# A nanobody against a nuclear transport factor 2 family protein

The starting design is a 113-residue nanobody that rests all three of its binding loops, CDR1, CDR2 and CDR3, on a nuclear transport factor 2 family protein from Sinimarinibacterium flocculans. Every structure and outcome described here is computed, with designs judged at their predicted interface, and nothing is measured.

Target sequence: MKAIDCAEIERQCSQLVAKFALYVDHRRYADVLALFTSDGSFSRPGLSVSGRQQMSAWLDSRPGNWVTCHFCGPTVFETMDAGEARAVTCVTVYQGEESAGSIPRLELPAALVEYQDVFRRTDDGWRIASRNVKPIMAKGAS

Starting nanobody: QVQLQESGGGLVQAGGSLRLSCAASGNTLGIIDLGWYRQAPGKEREFVAAIASFGLANYADSVKGRFTISRDNAKNTVYLQMNSLKPEDTAVYYCASSMWLYWGQGTQVTVSS

Predicted starting complex, target first:
């Protein structure tokens, strides 16, 4: 029986949050999928995908000229044990439209959100089992 | 900017059907995920249905099996087919770009008993 190493769990799971932001913004979608469990899910207002097929279809649907930048704050853990951890990360999302290789004009963030994450230990390490995106502020909100 | 224009609301008897339409225009990034929310008098706006550009639809539990969302990407238009309507479906229905929370003006649906 192995003692729970909370610091190592925090390190691995916080890396999943940071890697998601980097990989999705760089269009490394196979690497994004690998951050989730095989049955993993992602939800936000108006979108809910589960499993590799739906998540791949969602990622592949992102427009080719869409530039995003996800700024993540520190990940705050609410619960943690040997097989499961739950955490919240504040994320600021910027977006723009690339044209002819030009860097898009910087605009106000599209949204400020919380990632409400459930992480699960697998034989190959920790993975995101579930992410729910909770909007806090959004560009279109009245 | 994104503009969303709803149509198809009206008065219908319980058990009847209505079809709502939402024509979307403007920034293509703002219309990737389109959907419907509704707000009854004195209540908070609630999610009804949404459809992704790749065709996956999601529904609130209260409307599953009765409502069907679809989209025509060539026309940037989404549709909400509402069958087996109940008085509790009475609300102003808003088209929305769910990712960024852009809203249309709303269309009234009234279901009489």
């Amino acid at each position: 029986m192995k003692a729970i190493d909370c610091a190592e769990i925090e390190r691995q799971c916080s890396q999943l949050v940071a890697k998601f932001a980097l990989y999705v913004d760089h269009r490394r979608y196979a690497d994004v999928l690998a951050l989730f469990t095989s049955d993993g899910s992602f939800s936000r207002p108006g979108l809910s995908v589960s499993g590799r097929q739906q998540m791949s279809a969602w990622l592949d649907s992102r427009p080719g000229n869409w530039v995003t930048c996800h700024f993540c704050g520190p990940t705050v853990f609410e619960t943690m044990d040997a097989g499961e951890a739950r955490a919240v990360t504040c994320v600021t999302v910027y977006q723009g439209e690339e044209s002819a290789g030009s860097i898009p004009r910087l605009e106000l963030p599209a949204a400020l959100v919380e990632y409400q994450d459930v992480f699960r230990r697998t034989d190959d390490g920790w993975r995101i089992a579930s992410r729910n995106v909770k909007p806090i502020m959004a560009k279109g909100a009245s | 900017q994104v503009q969303l224009q709803e149509s198809g609301g009206g008065l219908v008897q319980a058990g009847g059907s209505l079809r709502l339409s939402c024509a979307a225009s403007g920034n293509t990034l703002g219309i990737i995920d389109l959907g419907w929310y509704r707000q009854a008098p004195g209540k908070e706006r609630e999610f009804v249905a949404a459809i992704a550009s790749f065709g996956l639809a999601n529904y609130a539990d209260s409307v599953k099996g009765r409502f069907t969302i679809s989209r025509d990407n060539a026309k940037n238009t989404v549709y909400l087919q509402m069958n087996s309507l109940k008085p509790e479906d009475t609300a102003v229905y808003y088209c929305a770009s769910s990712m960024w929370l852009y809203w249309g003006q709303g269309t009234q649906v009234t279901v009489s008993s």

Residues are numbered sequentially along each chain, with no antibody numbering scheme. In CDR1, Leu29 and Ile32 lie against the target's Pro63 and Trp66, and Asp33 forms a salt bridge with its Arg44. In CDR2, Ala50 meets the target's Gly46, Phe54 and Leu56 sit where a strand runs beside a helix, and Asn58 hydrogen-bonds to the target's backbone at Ser48. In CDR3, Met99 leans on the target's Arg44 and Trp66, while Trp100 makes a backbone hydrogen bond with Gly140 in the target's C-terminal tail.

Each design makes one change to the parent sequence, meaning the best nanobody so far, and is compared with it.

## The CDR2 ring and the end of CDR3

What does F54Y, which adds a hydroxyl to a CDR2 ring, do to the design? It comes out far behind in the prediction. Phe54 touches the target's Leu47, Ala57, Trp58 and Ser61, whereas tyrosine keeps only Ala57 and Trp58. A hydroxyl is costly to bury without a partner, and this largely nonpolar patch probably offers none. New contacts from the binder's Phe47 and Trp100 do not make up the difference.

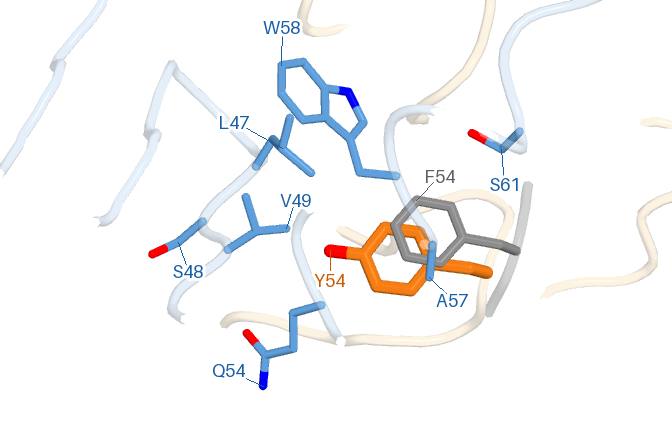
F54Y near the target's Leu47, Ala57, Trp58 and Ser61, with the old side chain gray, the new one orange and target residues blue. These views use one predicted model apiece and draw its polar contacts as dashes; the text follows the consensus of the predictions, so the two can differ.

How does Y102D, an acid at the end of CDR3, compare? It ranks worse. Tyr102 only grazes the target's Gly140, and aspartate finds no lasting contact, although the binder's Ser98 gains a hydrogen bond to the target's Arg44. So small a loss explains little; perhaps the ring helps support the loop.

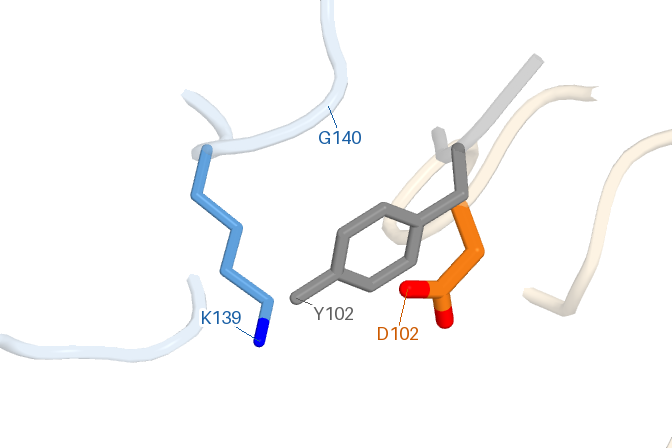
Y102D beside the target's Lys139 and Gly140.

And if L101G removes the neighboring side chain altogether? This design ranks better and becomes the parent sequence. Leu101 merely brushes the target's Ala138, Gly140 and Ala141, while glycine makes a backbone hydrogen bond with Ala141. Being small and flexible, it plausibly lets the two chains draw together. The binder's Asp33 and Met99 also gain contact with the target's Gly46 and Pro45, respectively, though its Asn58 lets go of Ser48 and its Leu56 slips from Val49.

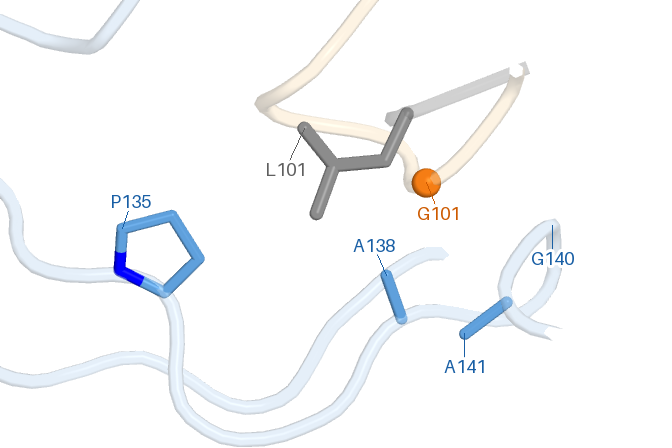
L101G with the target's Pro135, Ala138, Gly140 and Ala141.

## Across CDR1 and CDR2

With Gly101 carried forward, what comes of L29F in CDR1? The design ranks about level, and the parent sequence stays. Leucine and phenylalanine both lie against the target's Trp66 and Gln95, so the ring finds no new partner, and the binder's Asp33 loses its touch on the target's Gly46. Either hydrophobic side chain seems able to cover this spot.

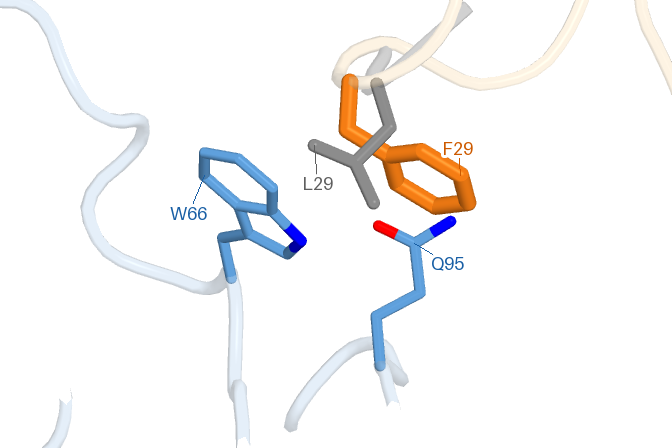
L29F next to the target's Trp66 and Gln95.

What happens when S53L puts a larger, nonpolar side chain into CDR2? It scores far below the parent sequence. Ser53 makes only a glancing contact with the target's Ser61, and with leucine the nanobody cannot be placed reliably. Crowding or a distorted loop could be responsible, but there are no dependable contacts to tell us.

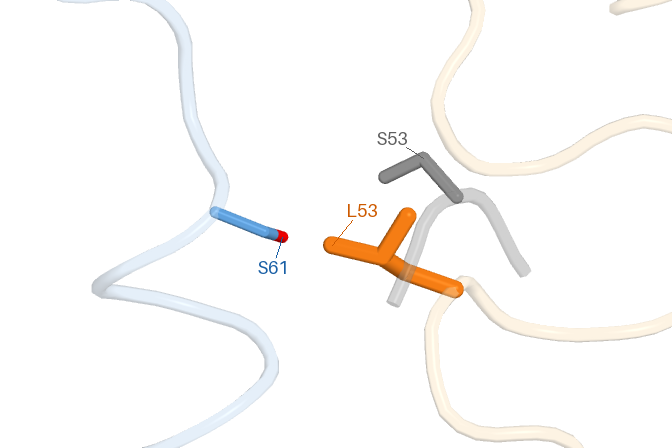
S53L near the target's Ser61.

Where does L56Y, further along the same loop, leave the design? It comes out behind in the prediction. In the parent sequence, Leu56 skims the target's Ser48, Val49 and Gln54, and tyrosine settles against Gln54. That firmer contact brings no benefit, and the contacts alone do not say why.

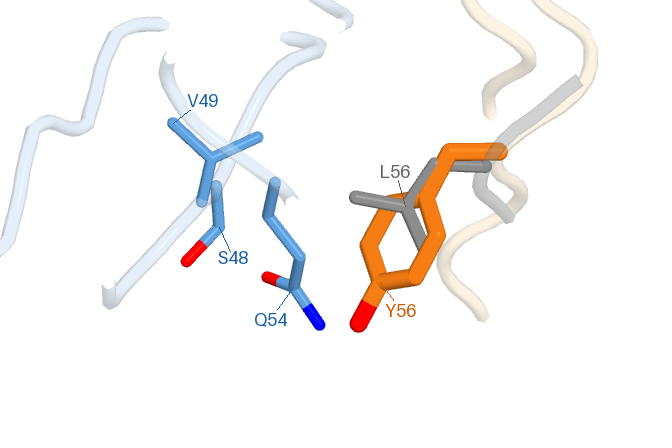
L56Y with the target's Ser48, Val49 and Gln54.

How about F54V, exchanging the CDR2 ring for a short branched side chain? This ranks worse. Valine touches the target's Ala57 but gives up Leu47, Trp58 and Ser61. Taken with the tyrosine result, this suggests that the patch needs both the reach of a ring and a wholly nonpolar side chain.

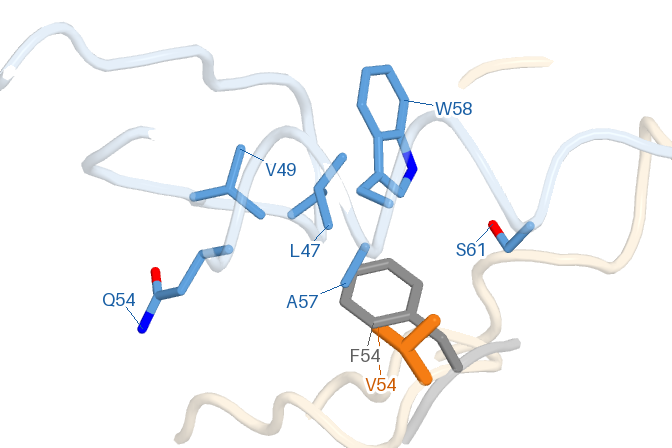
F54V among the target's Leu47, Ala57, Trp58 and Ser61.

What follows when D33L swaps an acid in CDR1 for a nonpolar residue of similar size? The design falls far behind in the prediction. Asp33 pairs with the target's Arg44 and touches Gly46, while the leucine variant yields no trustworthy arrangement of the complex. Leucine cannot balance arginine's positive charge, so the missing salt bridge is the likely cause.

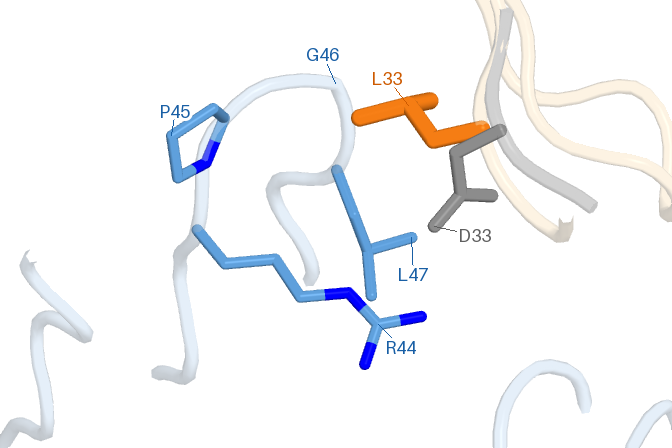
D33L laid onto the earlier design's pose, beside the target's Arg44, Pro45, Gly46 and Leu47.

## CDR3 at the tail, CDR2 at the strand

How does the design respond to G101D in CDR3? It ranks far worse. Aspartate hydrogen-bonds to the target's Gln95, but the backbone bond to Ala141 disappears. The surrounding contacts shift too: the binder's Met99 leaves the target's Arg44 and Pro45 for Val93. Making room for a side chain apparently reseats the loop, at a cost the new bond does not repay.

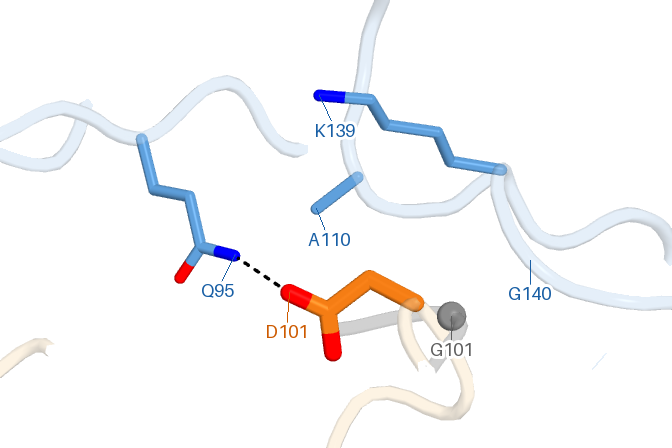
G101D with the old binder laid onto the new pose, near the target's Gln95, Ala110, Lys139 and Gly140.

What is the effect of A50F at the base of CDR2? It scores far below the parent sequence. Ala50 sits against the target's Gly46, and with phenylalanine the prediction cannot settle on a placement. Glycine has no side chain, so the binder is close to the target's backbone here, and a ring probably does not fit.

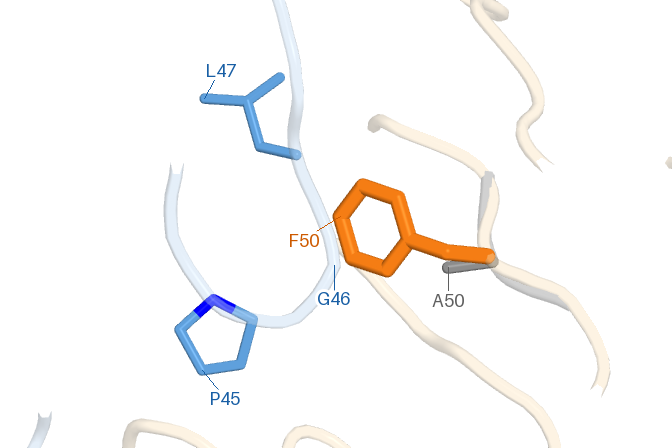
A50F laid onto the earlier design's pose, facing the target's Pro45, Gly46 and Leu47.

What does a positive charge from Y102R do at the end of CDR3? The design ranks worse. Arginine rests on the target's Gly140, as tyrosine does in the parent sequence. However, the binder's Trp100 loses its backbone bond to Gly140, while its Gly101 gains one to the target's Ser142. Since both charges tried here fall behind, the neutral ring may be better at keeping CDR3 aligned with the tail.

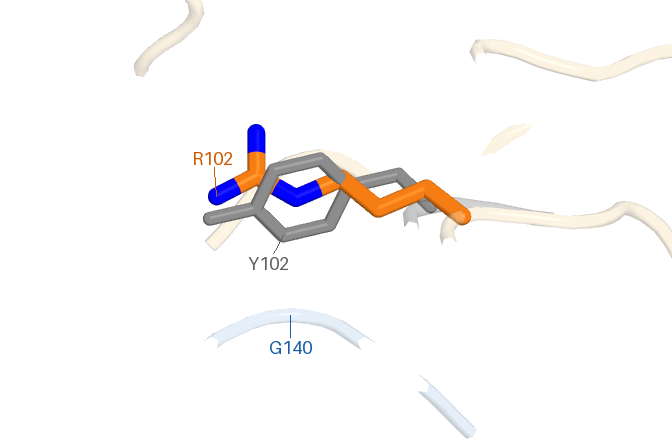
Y102R beside the target's Gly140.

How does L56V, shortening a CDR2 side chain by one carbon, fare? It comes out behind in the prediction. Valine retains only a faint touch on the target's Ser48, losing leucine's light contacts with Val49 and Gln54, although the binder's Phe54 now reaches Val49. With tyrosine also behind, leucine's intermediate size may suit this spot.

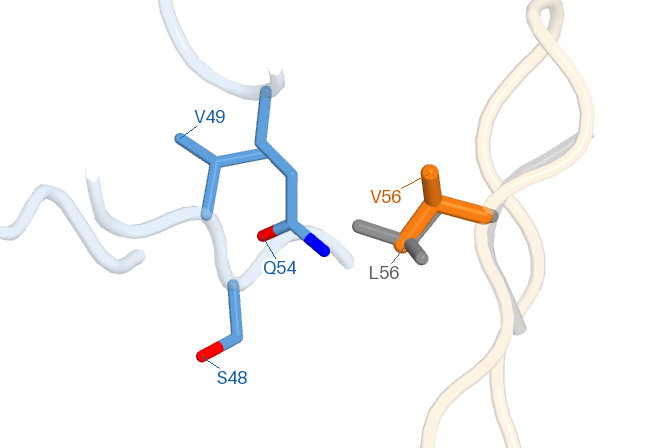
L56V with the target's Ser48, Val49 and Gln54.

What if W100T places a small polar residue in the middle of CDR3? This design ranks far worse. Tryptophan spreads across the target's Val93, Ala110 and Ala111. Threonine preserves the backbone bond to Gly140 but loses that packing, which suggests that covering these nonpolar strand residues is a major part of the position's contribution.

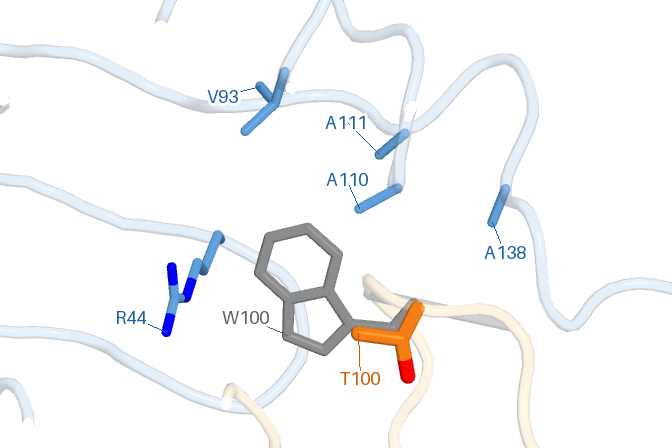
W100T near the target's Arg44, Val93, Ala110, Ala111 and Ala138.

And G101V, with a small hydrophobic side chain next door? It scores far below the parent sequence. Valine's backbone bonds to the target's Gly140 in place of Ala141, and the binder's Trp100 moves off the target's Ala110 toward Pro45 and Pro135. Leucine, aspartate and valine all lack glycine's bond to Ala141, so the difficulty appears to be having a side chain at all.

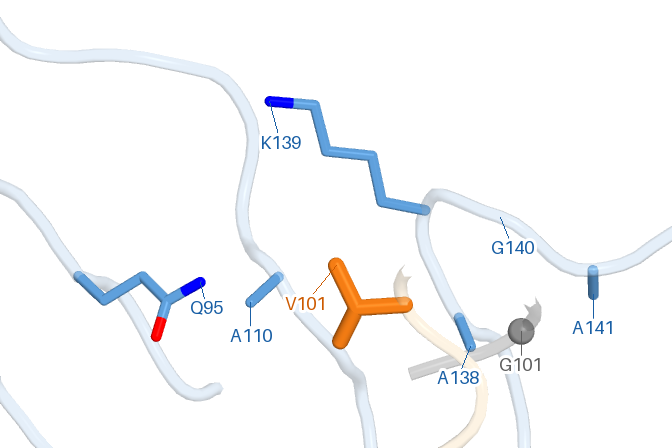
G101V among the target's Ala110, Ala138, Lys139, Gly140 and Ala141.

## Along CDR1

What does T28A do near the start of CDR1? It comes out roughly even in the prediction and is not kept. Thr28 lightly touches the target's Pro63 and Glu97, while alanine rests on Pro63, and the binder's Leu56 regains the target's Val49. Threonine's hydroxyl seems to contribute little here.

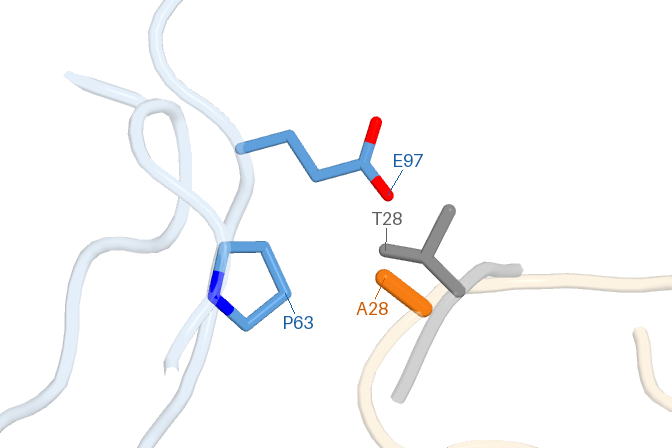
T28A beside the target's Pro63 and Glu97.

How does D33E, lengthening the CDR1 acid by one carbon, compare? It comes out far ahead in the prediction and becomes the parent sequence. Glutamate keeps the salt bridge with the target's Arg44 and the contact with Gly46, and also reaches Leu47. The binder's Ile32 gains the target's Arg62 and its Trp100 gains Trp66, while its Met99 gives up Pro45 and Pro135. Together with the leucine result, this suggests that the charge is needed and that a longer side chain delivers it with a closer fit.

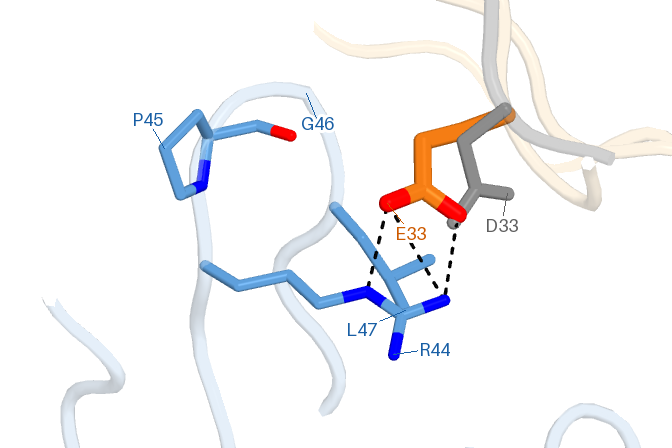
D33E with the target's Arg44, Pro45, Gly46 and Leu47.

## The interface as a whole

The best design carries L101G and D33E. It ranks far better than the starting nanobody, and its interface is predicted with confidence.

Final nanobody: QVQLQESGGGLVQAGGSLRLSCAASGNTLGIIELGWYRQAPGKEREFVAAIASFGLANYADSVKGRFTISRDNAKNTVYLQMNSLKPEDTAVYYCASSMWGYWGQGTQVTVSS

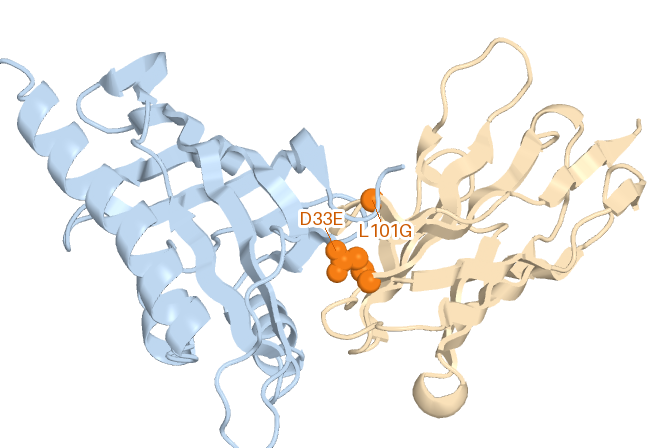
The final complex, with the target pale blue, the binder pale orange and the side chains that differ from the start as orange spheres.

What, then, does this target want from a binder? The predictions favor an acid at binder position 33 facing the target's Arg44, with glutamate preferred to aspartate. They favor phenylalanine at 54 on the target's Leu47, Val49, Ala57, Trp58 and Ser61, and tryptophan at 100 over its Trp66, Val93, Ala110 and Ala111. Glycine at 101 suits the backbone pairing with the target's tail at Gly140 and Ala141.

Around these anchors, the predictions favor keeping the binder's Ala50 and Ser53 small and retaining Leu56 and Tyr102, while positions 28 and 29 tolerate the modest swaps tried. They argue against losing the charge at 33, adding bulk at 50 or 53, adding a hydroxyl at 54, shrinking the rings at 54 or 100, placing a charge at 102, or giving 101 a side chain.